User: The target is methylated-DNA--[protein]-cysteine S-methyltransferase, a DNA repair protein, and the binder is a nanobody.

Target sequence: MSDVPEGTPFQMAVWAELLRIPRGEVRTYTQIAAAIGRPNATRAVANACGANPDAPRVPCHRVVRSDGGLGGYSGPGGIATKRRMLREEGADID

Starting nanobody: QVQLVESGGGLVQAEGSLRLSCLVSGDIFRYAILGWYRQAPGKQREFVARIFDSGSTRYADSVRGRFTISKDNSKKTLYLQMGSLQPEDTAVYYCRLEFTGSYWGQGTQVTVSS

Backbone model:
């Protein structure tokens, strides 16, 4: 059983999906929205990623915009940290 | 169940061109991040190109400007147009699909003669 942090049902659905993203891979916010059955909720997915209480165990840094842009990262060091973590994981985002 | 089948590989002279195709079975094609990877003998598999679900693309430095990744959602087919081919491009080329999981094709051989 994945250890999903407590939150709203929507947040928990997003975080559960994040936990399925292997090291070295990325998903887009649009893919996460589609995967949880809410394809029109891309902005809400991004907000839920930002509210993640357990980064990087719940790997919100592995979610990017549908154009490959990094978006944001609410953890220490911001987007620079997200870029570094993805490179260290071999995610091939260049 | 998702299956990926590459085609279009072959022998080509240096400076030549080749177009690879990857036919994908399954309904998730349009949502997927799709990509090409290659593996030369004795080397690790390496990233070549990626196309996001929006259509935005990324390329490895070694192929930027020479290769073009594209897709056709209606045909569920991923393409790699390879131009200005060099002997160092010789490898088995694999297509990859990423969505809720990661799936790989069996590969197609590209051999570039000098």
């Amino acid at each position: 059983m994945s250890d999903v942090p407590e939150g709203t049902p929507f947040q928990m659905a997003v975080w559960a999906e994040l936990l399925r993203i292997p090291r070295g891979e990325v998903r887009t916010y649009t893919q996460i929205a589609a995967a949880i059955g809410r394809p029109n909720a891309t902005r809400a997915v991004a907000n839920a990623c930002g509210a993640n209480p357990d980064a990087p165990r719940v790997p919100c840094h592995r979610v990017v915009r549908s154009d490959g842009g990094l978006g944001g990262y609410s953890g220490p060091g911001g987007i620079a940290t997200k870029r570094r973590m993805l490179r260290e994981e071999g995610a091939d985002i260049d | 169940q998702v299956q990926l089948v590459e085609s279009g590989g072959g022998l080509v002279q240096a400076e030549g061109s080749l177009r690879l195709s990857c036919l994908v079975s399954g309904d998730i094609f349009r949502y997927a991040i799709l990509g090409w990877y290659r593996q030369a003998p004795g080397k690790q598999r390496e990233f070549v190109a990626r196309i996001f679900d929006s259509g935005s693309t990324r390329y490895a430095d070694s192929v930027r400007g020479r290769f073009t990744i594209s897709k056709d959602n209606s045909k569920k087919t991923l393409y790699l147009q390879m131009g200005s081919l060099q002997p160092e491009d010789t490898a088995v080329y694999y297509c990859r699909l990423e969505f809720t999981g990661s799936y790989w094709g069996q590969g197609t051989q590209v051999t570039v003669s000098s």

Where is the binding site?

Expert: It spans the target's E25–T28 loop, the adjoining helix bearing Q31, A34 and A35, the V64–G68 loop, and the D92–D94 tail. Numbering is sequential along each chain, without an antibody scheme. All structures and binding effects here are computed, and none has been checked by experiment. Each variant is compared with the template, the best design up to that point.

User: What does the nanobody edit F52L do?

Expert: F52L is predicted to diminish binding. In CDR2, the F52 ring rests against the target's D67 and G68, whereas the leucine variant has no reliable placement. A flat ring probably covers the exposed backbone around a glycine better than a branched side chain does.

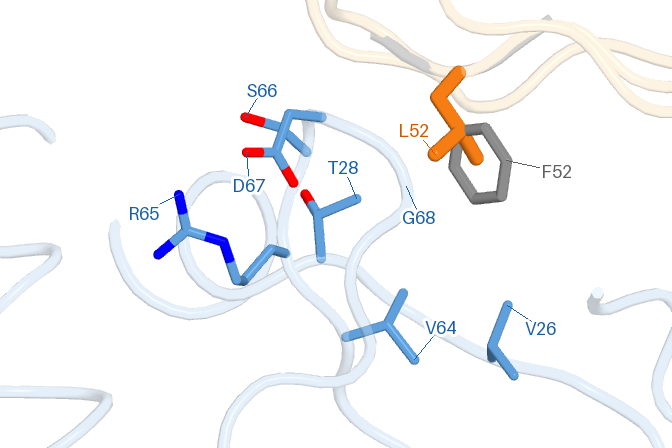
F52L beside the target's V64–G68 loop, with the old side chain gray, the new one orange and target residues blue. The close-ups each come from a single predicted structure, whose polar contacts are dashed; the discussion ignores those that don't recur across predictions.

User: And S102Y, in CDR3?

Expert: This variant is a poorer predicted binder. S102 only grazes the target's E25, and with tyrosine the docking becomes uncertain. So faint a contact explains little, though the ring may be too bulky here.

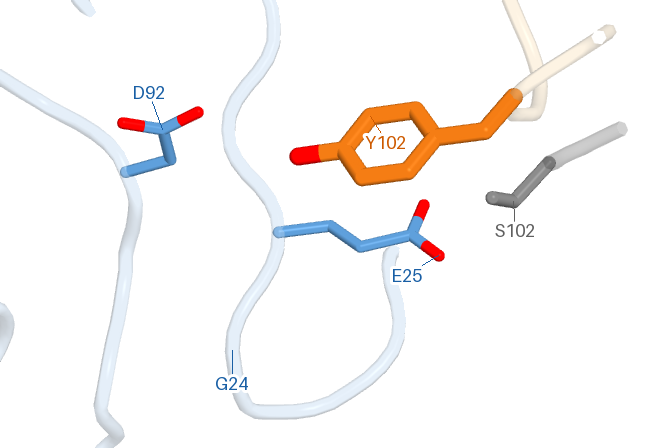
S102Y with the target's G24, E25 and D92.

User: How does T100Y fare?

Expert: It comes out behind in the prediction. CDR3's T100 lies at the fringe of the target's E17, R27 and A35, and the tyrosine variant finds no dependable binding position. A large ring might disturb the loop, but the contacts leave the cause open.

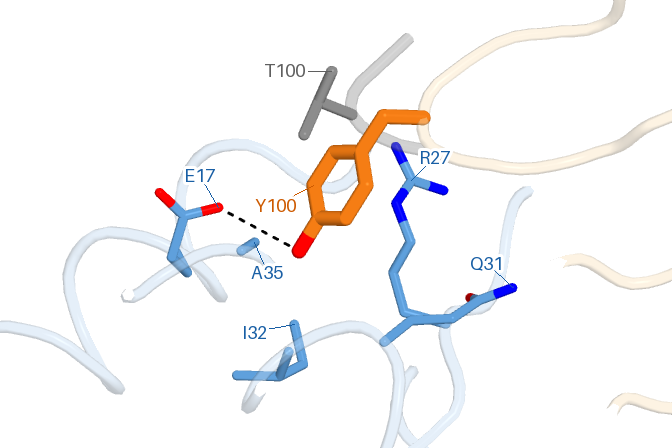
T100Y near the target's E17, R27 and A35.

User: What about S54G, in CDR2?

Expert: S54G is predicted to boost binding greatly. Serine packs on the target's S66 and D67 and hydrogen-bonds to the S66 backbone. Glycine keeps only the backbone-to-backbone bond with S66, but the nanobody's S56 gains a hydrogen bond to the target's D67 backbone, and its F99 reaches the target's A35. Glycine allows backbone angles that other residues resist, which may let the loop settle better. This variant becomes the template.

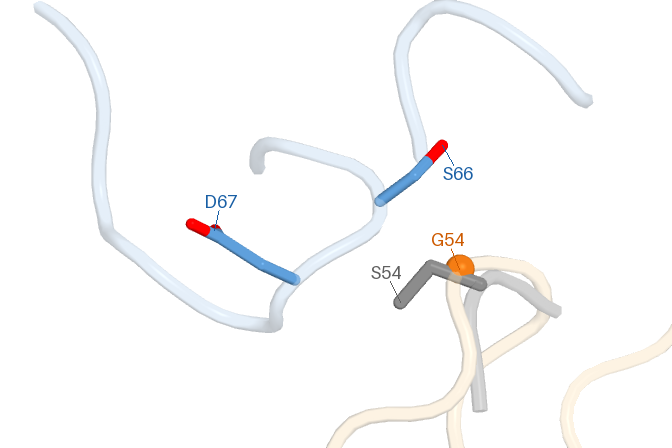
S54G against the target's S66 and D67.

User: What happens with F52E?

Expert: The calculation strongly disfavors it. The template's F52 lies on the target's G68, and glutamate leaves the complex without a clear arrangement. It removes the ring and brings negative charge near the target's D67, both plausible penalties.

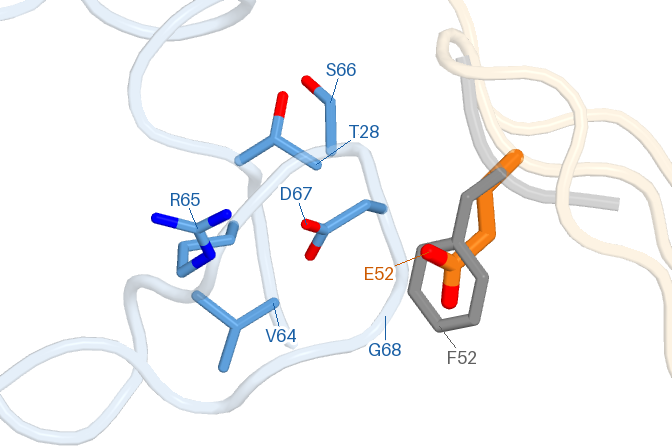
F52E facing the target's T28 and V64–G68 loop.

User: And D53G, next door?

Expert: D53G is a much poorer predicted binder. The nanobody's D53 packs against the target's T28 and S66 and hydrogen-bonds to both. Glycine has no side chain to bridge these hydroxyl-bearing residues, which may be why no convincing complex emerges.

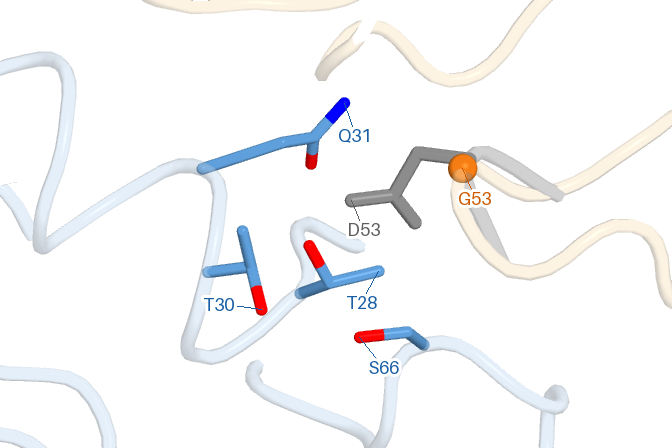
D53G with the target's T28, T30, Q31 and S66.

User: How about F99I, in CDR3?

Expert: It falls far behind in the prediction. F99 spreads over the target's helix at Q31, A34 and A35, while its backbone hydrogen-bonds to the target's R27. The isoleucine variant cannot be placed with confidence. Isoleucine is also hydrophobic, so the ring's shape and reach seem to matter.

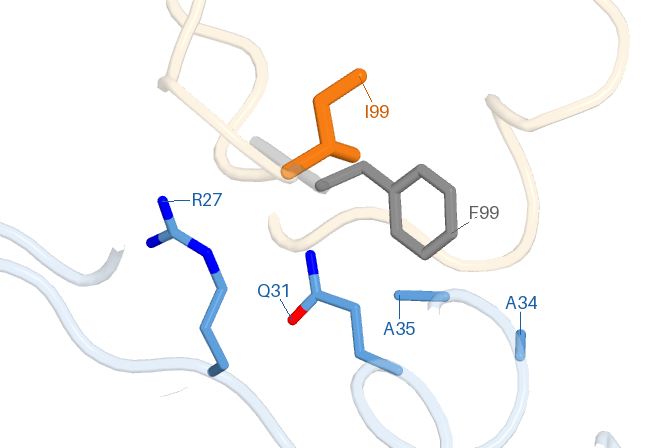
F99I beside the target's R27, Q31, A34 and A35.

User: What does R58T do?

Expert: R58T is predicted to diminish binding. This CDR2 arginine hydrogen-bonds to the target's D67 backbone, while the shorter threonine merely brushes the target's I93. Packing also disappears between the nanobody's Y31, D53 and F99 and the target's A34, S66 and A35, respectively. The arginine may therefore steady the whole binding orientation.

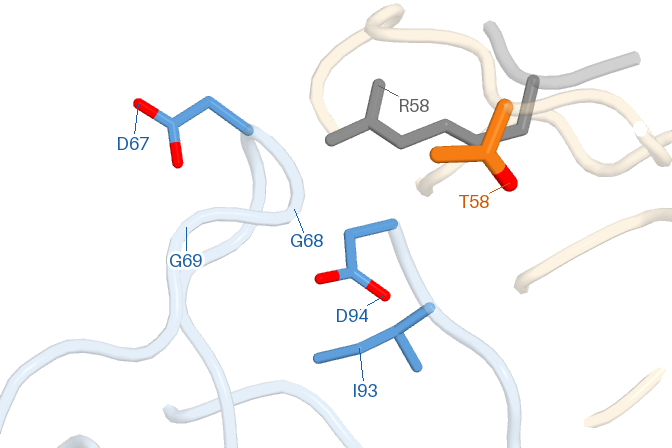
R58T between the target's D67–G69 and I93–D94.

User: And D53S?

Expert: The calculation disfavors it heavily, and the docking is unresolved. Serine can form hydrogen bonds, but it is shorter than aspartate and uncharged, so it probably cannot reproduce the bridge between the target's T28 and S66.

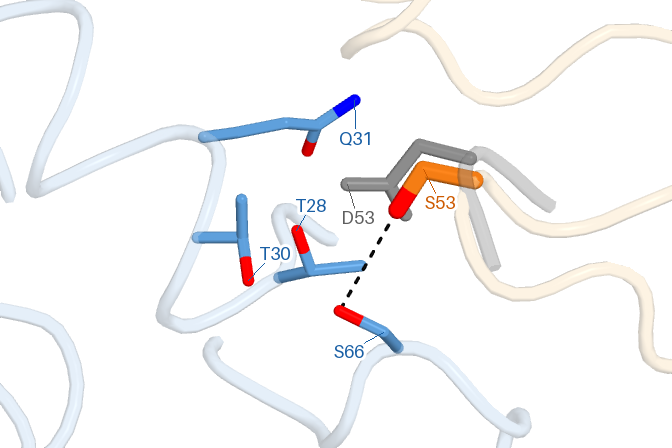
D53S near the target's T28 and S66.

User: What is the effect of R50F?

Expert: It is predicted to diminish binding sharply. CDR2's R50 holds the target's D92 through a salt bridge and a hydrogen bond to its backbone. A phenyl ring can supply neither, which likely explains why the variant lacks a trustworthy fit.

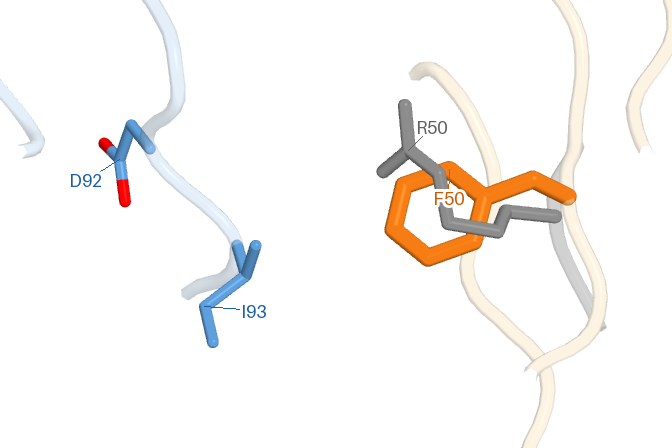
R50F with the target's D92 and I93.

User: How does F99L compare?

Expert: F99L is a far poorer predicted binder, with no well-defined complex. Leucine branches farther from the backbone than isoleucine, yet it too appears unable to replace the ring lying across the target's Q31, A34 and A35.

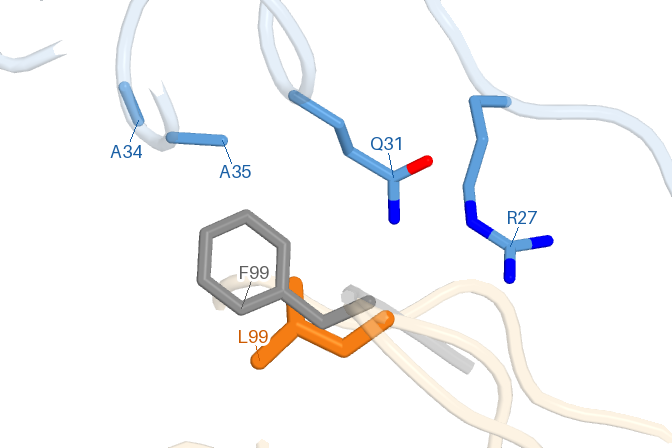
F99L along the target's Q31, A34 and A35.

User: What about E98V, in CDR3?

Expert: E98V comes out far ahead in the prediction. Glutamate forms a salt bridge with the target's R27 but also sits near the like-charged E25 of the target. Valine packs on R27 instead and keeps the backbone hydrogen bond to the target's Q31, while the nanobody's T100 gains a backbone hydrogen bond to R27. Relieving repulsion and improving the fit apparently outweigh the lost salt bridge. The template now carries S54G+E98V.

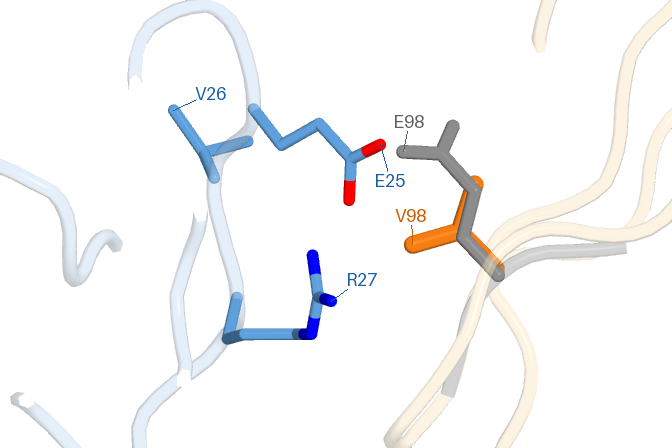
E98V against the target's E25, V26 and R27.

User: What does Y31F+I33Q+F99L do?

Expert: The combination is strongly disfavored by the calculation. In CDR1, F31 keeps its backbone bond to the target's Q31 but loses tyrosine's packing on A34. Q33 trades isoleucine's packing on the target's T28 and Q31 for hydrogen bonds to Q31 and the V26 backbone. L99 keeps its backbone bond to the target's R27 but no longer covers the helix.

The nanobody's R50 gains a bond to the target's A91 backbone and its R58 packs on the target's G68, but the R50 salt bridge and the D53 bond to the target's S66 vanish. F99L alone is disfavored on the previous template, so the CDR1 edits cannot be judged separately.

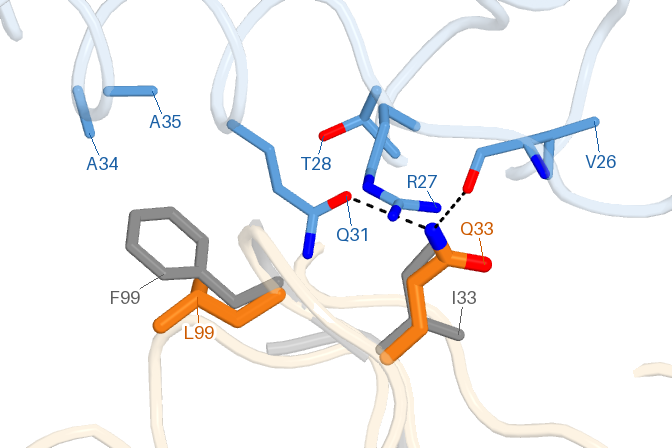
I33Q+F99L with the target's V26–T28, Q31, A34 and A35.

User: And S102T?

Expert: Predicted binding is essentially unchanged. Threonine hydrogen-bonds to the target's E25, which serine scarcely contacts. A bond at the edge of an interface may gain little over bonding with water. The template stays as it is.

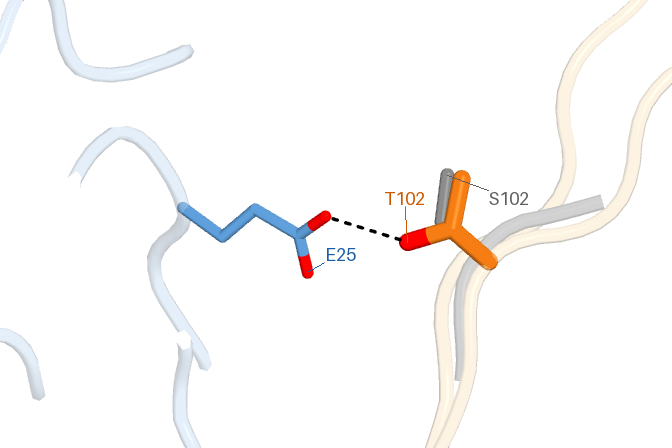
S102T beside the target's E25.

User: How does F52W+T57A+S102V fare?

Expert: It is a better predicted binder. W52 keeps phenylalanine's packing on the target's D67 and G68 and extends it to V26, T28, V64 and I93. Position 57 in CDR2 has no lasting target contact before or after, and V102, like serine, just skims the target's E25. The nanobody's D53 loses its hydrogen bond to the target's S66, and its R96 loses a salt bridge with E25. The broader ring is a plausible source of the gain, though no variant isolates it. All three edits enter the template.

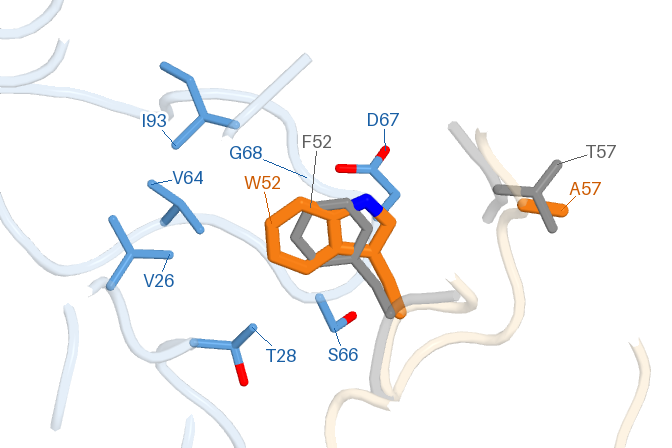
F52W+T57A with the target's V26, T28, V64, D67, G68 and I93.

User: What about A32F+D53H+S56Y?

Expert: It comes out far behind in the prediction. In CDR1, F32 hardly meets the target's Q31, just like alanine. H53 keeps aspartate's hydrogen bond to the target's T28 and widens its packing from T28 and S66 to include T30 and Q31. Y56 rests on the target's D67 as serine does, and the nanobody's Y31 gains packing on the target's T30. These contacts do not explain the drop, and no single edit can be blamed.

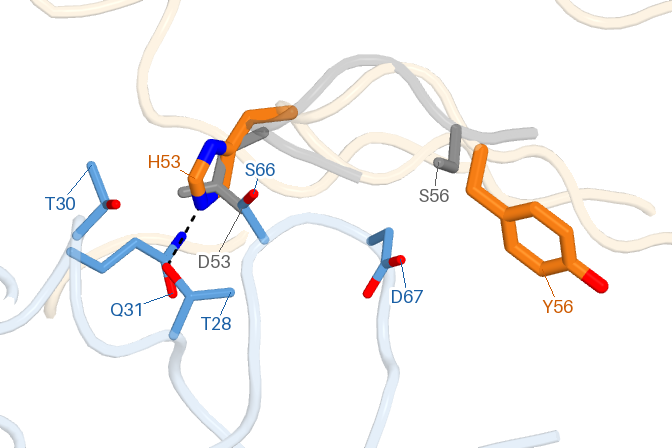
D53H+S56Y with the target's T28, T30, Q31, S66 and D67.

User: Which design is best overall?

Expert: The template carrying F52W+S54G+T57A+E98V+S102V is a far better predicted binder than the starting nanobody, and its interface is modeled with confidence.

Its sequence: QVQLVESGGGLVQAEGSLRLSCLVSGDIFRYAILGWYRQAPGKQREFVARIWDGGSARYADSVRGRFTISKDNSKKTLYLQMGSLQPEDTAVYYCRLVFTGVYWGQGTQVTVSS

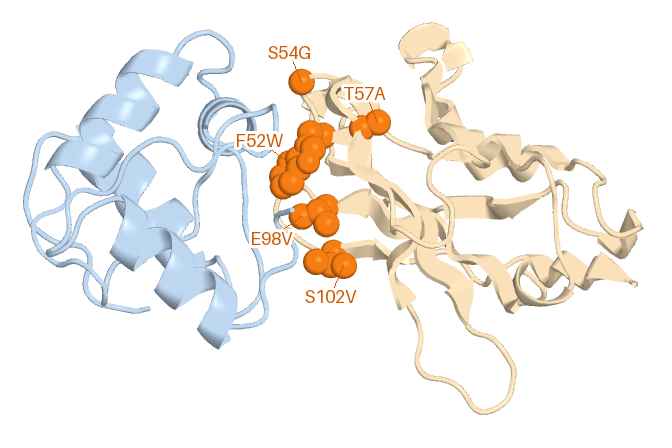
The final complex, with the target pale blue, the nanobody pale orange and side chains that differ from the start as orange spheres.

User: What does this target want from a binder?

Expert: The predictions favor aromatic rings at two nanobody positions: phenylalanine at 99 across the target's Q31, A34 and A35, and a ring at 52 against its V64–G68 loop, with tryptophan in the best design. They favor glycine at 54 beside the target's S66 and aspartate at 53 bonding to its T28. At 98 they prefer a small hydrophobic residue, valine, against the target's R27, with the backbone of nanobody residues 98–100 bonding to the target's R27 and Q31.

Arginines at 50 and 58 suit the acidic surface, with R50 holding the target's D92 and R58 reaching the D67 backbone and D94. The nanobody's Y31, I33 and framework Y37 add contacts, though their individual worth is untested.

The calculation argues against aliphatic replacements for either ring, acidic side chains at 52 or 98, shortening 53 or 58, phenylalanine at 50, and tyrosine at 100 or 102. Extra contacts alone do not ensure better predicted binding, and giving up a salt bridge can pay when it also removes a nearby repulsion.